# Mutating a minibinder against RecX

The target is the regulatory protein RecX from a Leptospiraceae bacterium.

Target sequence: MSGANYNFDQTDEPDAFVGTDAVMPVLERFLAYRERAVHEVRLYLRRKRLVPDRETEERIIADLIATRLLDDERFARNRAEYRRRNGRGPIQIKSELMGLNVDRSIVGRVLAEQPDAEMRTIALQLLEKRCRRYDPDDPNTPARLKKYLLSRGYSFSLIESAWREFTNREQDTV

Starting minibinder: DDEELRERIERDIDELIDIYESLDDSKKARYGFLYRIAKGYRRRLRSRSSSPFIAFIPRIIREFLEVLKEERD

Structure prediction before any mutation:
Amino acid sequence: MSGANYNFDQTDEPDAFVGTDAVMPVLERFLAYRERAVHEVRLYLRRKRLVPDRETEERIIADLIATRLLDDERFARNRAEYRRRNGRGPIQIKSELMGLNVDRSIVGRVLAEQPDAEMRTIALQLLEKRCRRYDPDDPNTPARLKKYLLSRGYSFSLIESAWREFTNREQDTV
Amino acid sequence: DDEELRERIERDIDELIDIYESLDDSKKARYGFLYRIAKGYRRRLRSRSSSPFIAFIPRIIREFLEVLKEERD
């Protein structure tokens, strides 16, 4: 029975199980707010006590996956792209996806799709914006800028690559 | 731009609704929740929601649309 998705209009007596008439409207609002990982829905169902047992929980999850309402690979790609565009580096993106219990093989594929050249370009843009906060003649400024990128989740190799390009541009008269 | 994107999403959702309403009763029962979620995305788009992930509604709606197109056929 996949009744939560297909046939919730009741014209007869209410079901015996608790919360069925309240489950779908609450879940609908949760899913319509934004795309969710499977784990987020599972935790939501438990925290709100929307399901009476684990069998019902798994049936709801399976129905949402079967109808493509949930798809952790789609979710991971969209979340990674969003974070990347907002300047988050690959290490932080990996940590966020793993914390959302996205399967390790999915996380690996999603991160592997990120070209190093693109990530280097974003890191460089972050350096160019961030450097304006510091005195360029302060000997501590390079360390502060690199620590900033590290805190954003960029690897040492990406930081050093972006740093080399950044210093070449600054030597060219600015 | 944002207005062009919103207009495209509106057209895609209108097509999704048309296809859904053409389905037989058993398929309507199976995909009714998907249909309601798509309409929820439309409401958020129209309300000028500040959700940080609203930018991915177009991709999700197109996927839902393709699912329903295969069921019509």

Every structure here is computed, and every outcome is a prediction from a modelled interface rather than a measurement.

## The helix 2 and helix 3 faces

Step 1. What does Phe33Tyr/Tyr41Lys/Glu63Met do to the starting design?

Prediction: It scores far below the start, which remains the parent. Originally, binder Phe33 nestles among target Met24, Leu27, Glu28, Leu31, Leu64 and Leu69. Binder Tyr41 touches target Ala32 and hydrogen-bonds to the Leu31 backbone, while binder Glu63 pairs with target Arg68 and Arg74. The variant cannot be placed reliably. A buried hydroxyl, a lost ring or lost salt bridges could each be responsible.

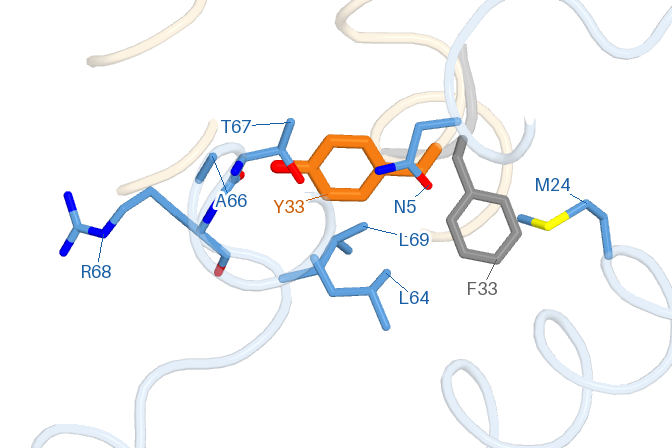
Phe33Tyr, overlaid on the parent's pose near target Met24, Leu64 and Leu69, with the old side chain gray, the new one orange and target residues blue. Throughout, dashed lines are the polar contacts of just the one model drawn; the description keeps to bonds found in a majority of the models.

Step 2. How does Ile60Phe, in helix 3, compare?

Prediction: The variant scores below the parent and is dropped. Binder Ile60 rests against target Glu35. A rigid ring may be too bulky here, though the new pose is too uncertain to tell.

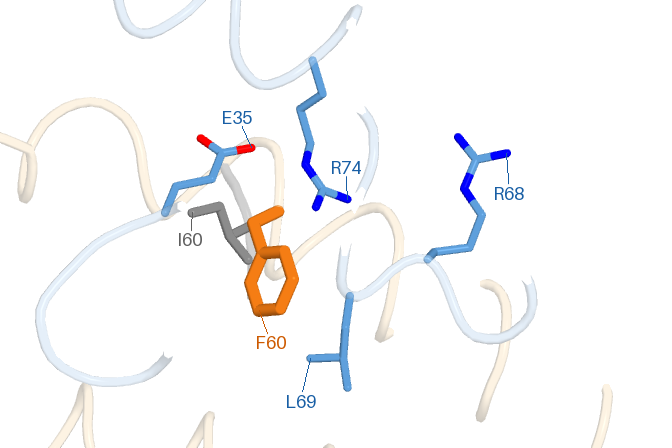
Ile60Phe beside target Glu35, Arg68, Leu69 and Arg74.

Step 3. What follows from Tyr41Ala alone?

Prediction: This design falls far below the parent, with no dependable pose. Alanine removes both the ring that lies on target Ala32 and the hydroxyl available to the Leu31 backbone. The tyrosine appears to help seat helix 2, and its loss could have been enough to explain step 1.

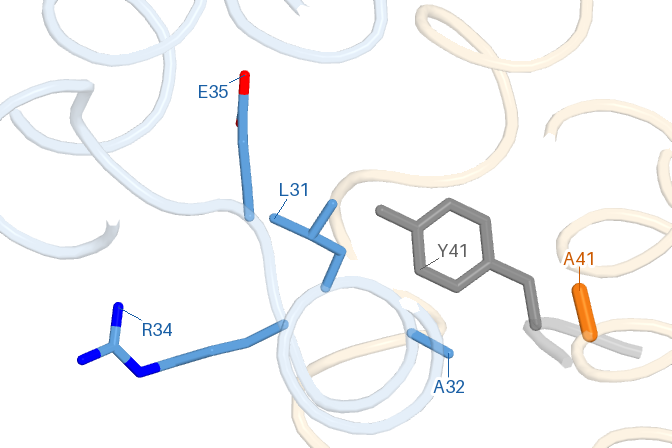
Tyr41Ala near target Leu31 and Ala32.

Step 4. How does the isomer swap Leu34Ile fare?

Prediction: It scores below the parent, so leucine stays. Binder Leu34 only grazes target Thr67 and Leu69, whereas isoleucine settles against Leu69. These contacts do not explain the decline, though a side chain branched close to the backbone may suit the helix less well.

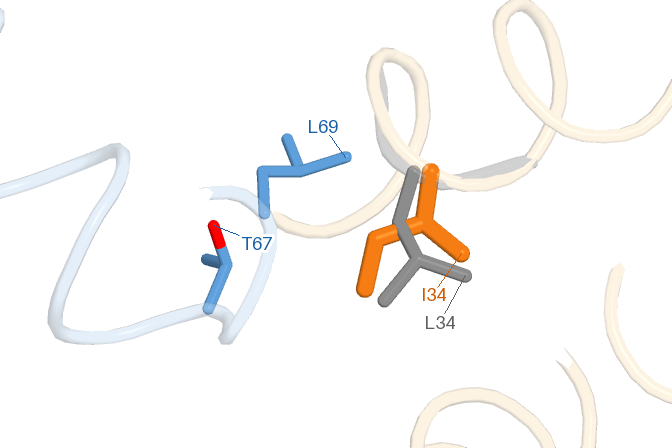
Leu34Ile with target Thr67 and Leu69.

Step 5. What is the effect of Phe64Leu, in helix 3?

Prediction: The mutant scores above the parent and replaces it. The binder's phenylalanine lies against target Leu69, and leucine reaches both Leu69 and Arg68. Binder Ile60 also gains contact with target Arg74, suggesting that a smaller hydrophobic group lets the helix settle better. Binder Tyr41 loses its hydrogen bond, so its value probably lies more in the ring.

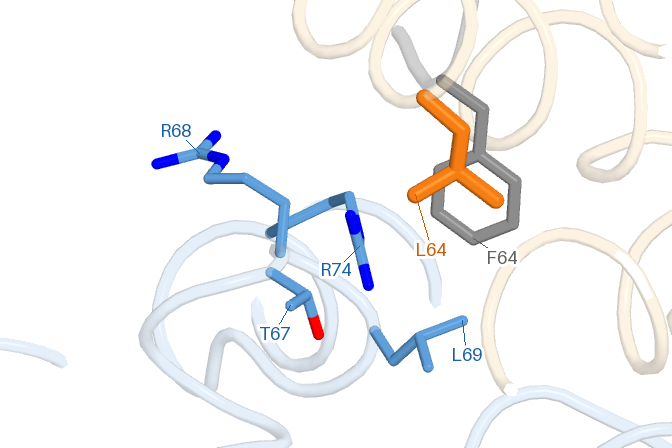
Phe64Leu beside target Arg68 and Leu69.

Step 6. With Leu64 in place, what does Ile37Val/Pro52Leu/Glu63Asp do?

Prediction: Together they score above the parent, and all three are carried forward. Binder Val37 keeps isoleucine's contacts with target Glu28, Leu31 and Leu69, and binder Leu52, like proline, meets target Tyr82. Binder Asp63 retains the salt bridges to target Arg68 and Arg74 and now also lies against Arg68, though target Asp71 remains close. Elsewhere, binder Arg59 gains contact with target Arg74, and binder Phe53 leaves target Arg34. No one mutation can be credited.

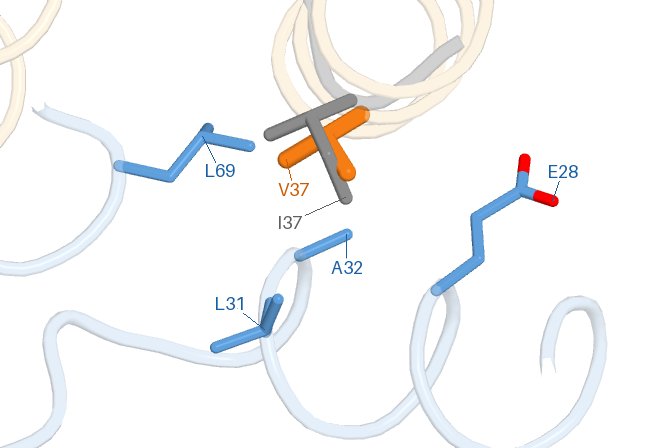
Ile37Val among target Glu28, Leu31, Ala32 and Leu69.

## Around the rim

Step 7. What happens with Ser26Trp, in helix 2?

Prediction: The design lands far below the parent and is discarded. Binder Ser26 has no consistent target contact, and the tryptophan variant has no trustworthy pose. The contacts offer no explanation, but the large ring might disturb the binder's own fold.

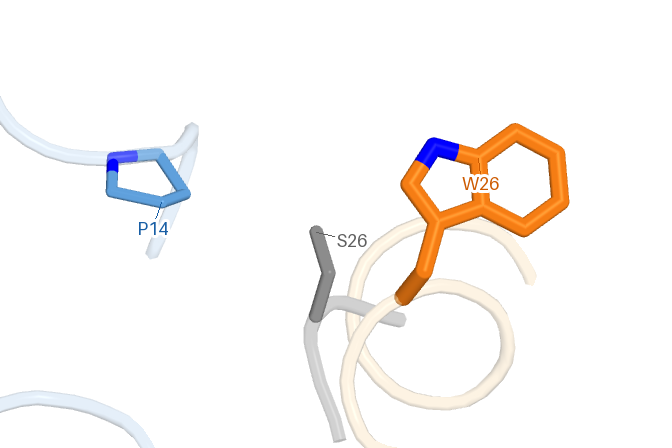
Ser26Trp, overlaid on the parent's pose near target Pro14.

Step 8. Where does Val67Leu, near the end of helix 3, stand?

Prediction: It scores about level with the parent, which is kept. Binder Val67 touches target Arg68, and the longer leucine adds Thr67. Meanwhile, Arg68 trades its salt bridge with binder Asp63 for one with binder Glu70. The contacts seem to rearrange without net benefit.

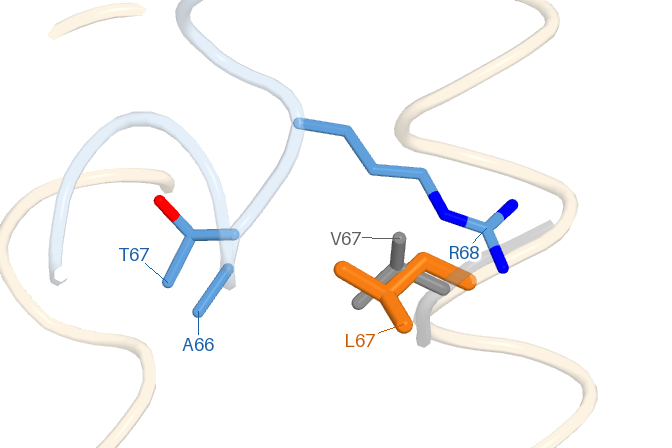
Val67Leu near target Thr67 and Arg68.

Step 9. How does Phe56Ser/Leu64Met/Val67Trp compare?

Prediction: The trio roughly ties with the parent and is not adopted. At binder position 56, serine keeps target Glu35 and Asn78 but loses Arg79. Binder Met64 preserves leucine's contacts. Binder Trp67 spreads over target Ala66, Thr67 and Arg68, hydrogen-bonding to the Ala66 backbone. Helix 2 gains contact with target Thr67 and Ala32, but binder Asp63 loses its bridge to Arg68. Gains and losses may be cancelling.

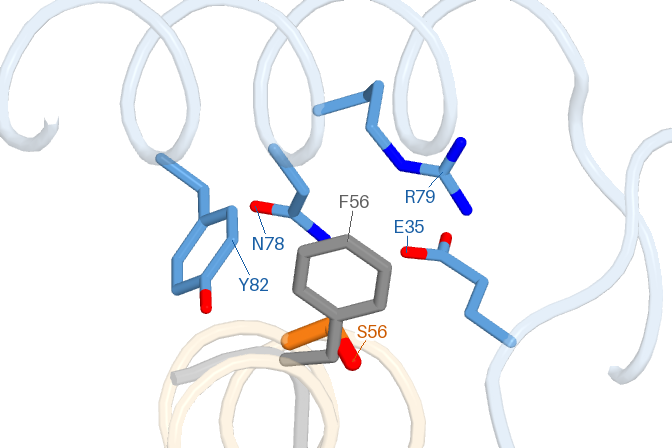
Phe56Ser with target Glu35, Asn78, Arg79 and Tyr82.

Step 10. What does Ala29Arg, in helix 2, change?

Prediction: The design scores about the same, and the parent stands. Binder Ala29 just brushes target Phe17, while arginine finds no lasting partner. An added charge probably offers little without something to pair with.

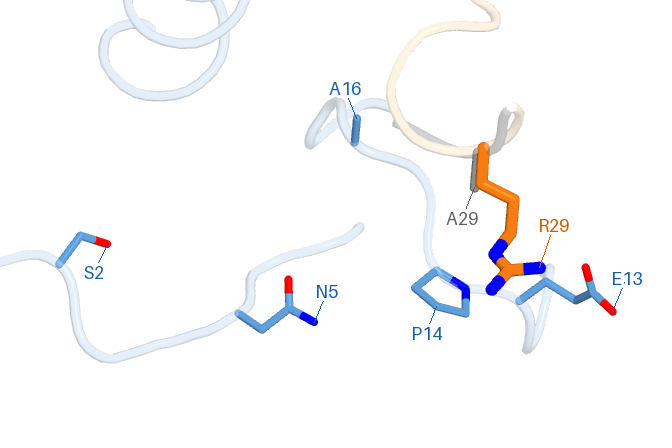
Ala29Arg near target Glu13, Pro14 and Ala16.

## The hydrophobic patch and its neighbours

Step 11. What comes of Asp25Asn/Arg30Ala/Phe53Leu?

Prediction: This combination scores far below the parent and is set aside. In the parent, binder Asp25 makes no regular target contact, Arg30 lies against target Asp15, and Phe53 skims target Ala32 and Tyr33. The variant's placement is uncertain, and such light contacts neither explain the size of the drop nor single out a mutation.

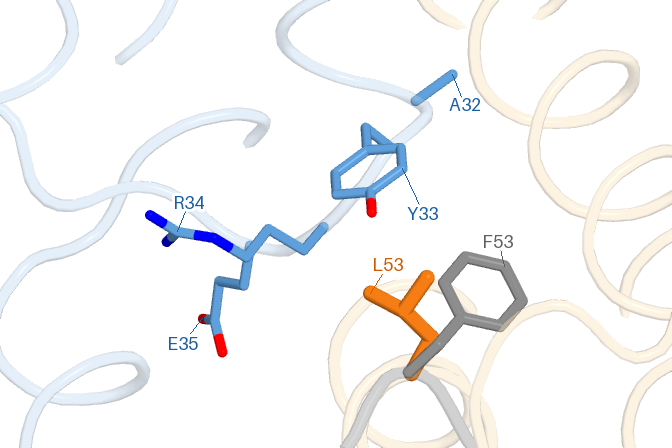
Phe53Leu, overlaid on the parent's pose near target Ala32, Tyr33 and Arg34.

Step 12. How does Asp25Gly/Phe33Trp/Glu66Arg fare?

Prediction: Far below the parent, so none of the three is kept. The pose shifts. Binder Trp33 retains target Met24, Leu27 and Leu64 and gains target Ile60, but loses Phe17, Glu28, Leu31 and Leu69. Binder Arg66, replacing a glutamate with no steady partner, sits near the like-charged target Arg68. Binder Gly25 stays off the target but could loosen its helix. An oversized ring, repulsion and flexibility are all plausible causes.

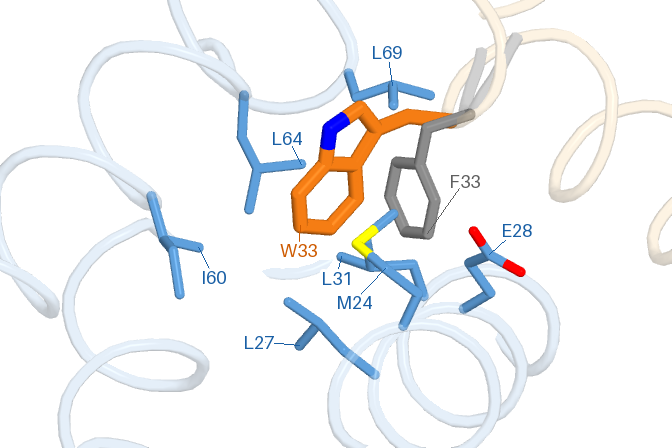
Phe33Trp among target Met24, Leu27, Leu31, Ile60, Leu64 and Leu69.

Step 13. What is the result of Arg36Tyr, in helix 2?

Prediction: It scores neither clearly above nor below the parent, and arginine stays. Binder Arg36 lies along target Glu28 and forms a salt bridge with it. Tyrosine gives up the charge pair but touches target Tyr6 and Pro25 as well as Glu28, so broader packing may compensate.

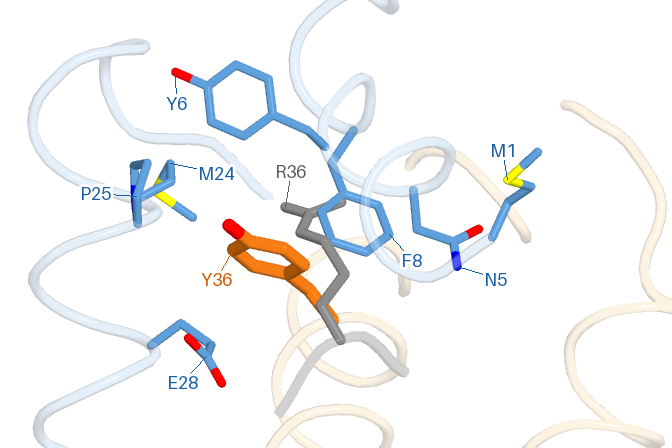
Arg36Tyr near target Tyr6, Pro25 and Glu28.

## Around target Tyr33 and Asn78

Step 14. What does Lys39Arg/Arg44Ala/Arg59Ser do?

Prediction: The variant comes out about even with the parent and is not carried forward. Neither residue at binder position 39 engages the target steadily. Binder Arg44 rests on target Tyr33 and hydrogen-bonds to its backbone, whereas alanine merely grazes Ala32. Binder Ser59 keeps the contact with target Arg74 and the hydrogen bond to Asn78, but loses the Glu81 salt bridge. Binder Leu64 also slips off target Arg68. Neither replaced arginine seems essential, at least in this combination.

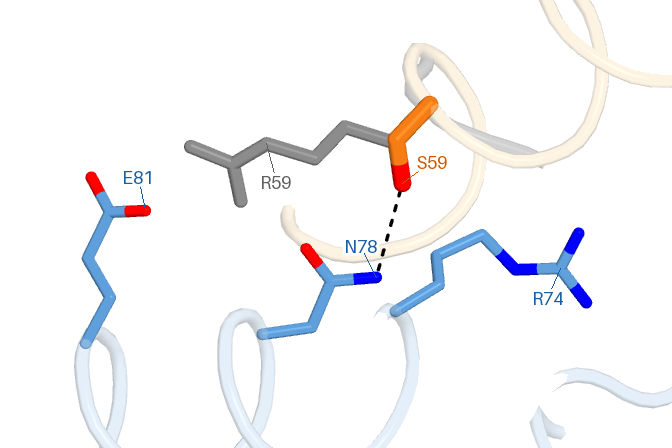
Arg59Ser with target Arg74, Asn78 and Glu81.

Step 15. What about Phe56Ser on its own?

Prediction: It scores above the parent and takes its place. Binder Phe56 lies across target Glu35, Asn78 and Arg79. Serine stays against Asn78, now with a hydrogen bond involving backbone, and binder Leu52 gains contact with target Arg79. A small residue may fit this polar surface better than a ring. Since step 9 had the same parent, Leu64Met and Val67Trp together apparently offset this benefit there.

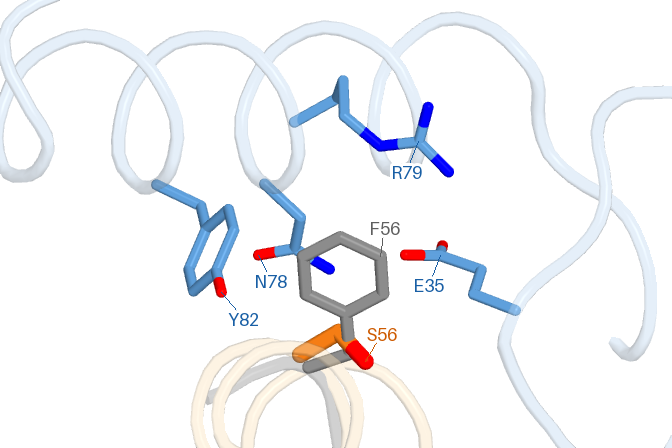
Phe56Ser beside target Glu35, Asn78, Arg79 and Tyr82.

## The whole interface

The best design carries Ile37Val/Pro52Leu/Phe56Ser/Glu63Asp/Phe64Leu. It scores far above the start, with a confidently predicted interface.

Final sequence: DDEELRERIERDIDELIDIYESLDDSKKARYGFLYRVAKGYRRRLRSRSSSLFIASIPRIIRDLLEVLKEERD

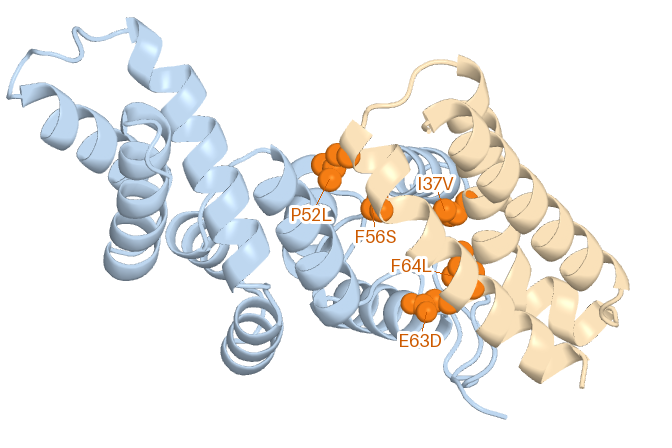
The final complex, with the target pale blue, the binder pale orange and side chains that differ from the start shown as orange spheres.

On helix 2, the predictions favor hydrophobic residues against the target patch of Leu27, Leu31, Leu64 and Leu69. Binder Phe33 fills it, with Val37 alongside, and the ring of binder Tyr41 covers target Ala32. Position 36 accepts either arginine or tyrosine next to target Glu28.

On helix 3, they favor modest side chains: serine at 56 against target Asn78, isoleucine at 60 against Glu35 and Arg74, and leucine at 64 against Arg68 and Leu69. An acid at 63 complements the two target arginines, and binder Leu52 meets target Arg79 and Tyr82, though neither position was tested alone. Extra bulk at 67 brings no predicted gain.

The predictions argue against Tyr41Ala, Leu34Ile, Ser26Trp and phenylalanine at 56, 60 or 64. Enlarging Phe33, placing a positive charge near target Arg68, or replacing binder Asp25, Arg30 or Phe53 also looks risky, but that evidence comes only from combined mutations.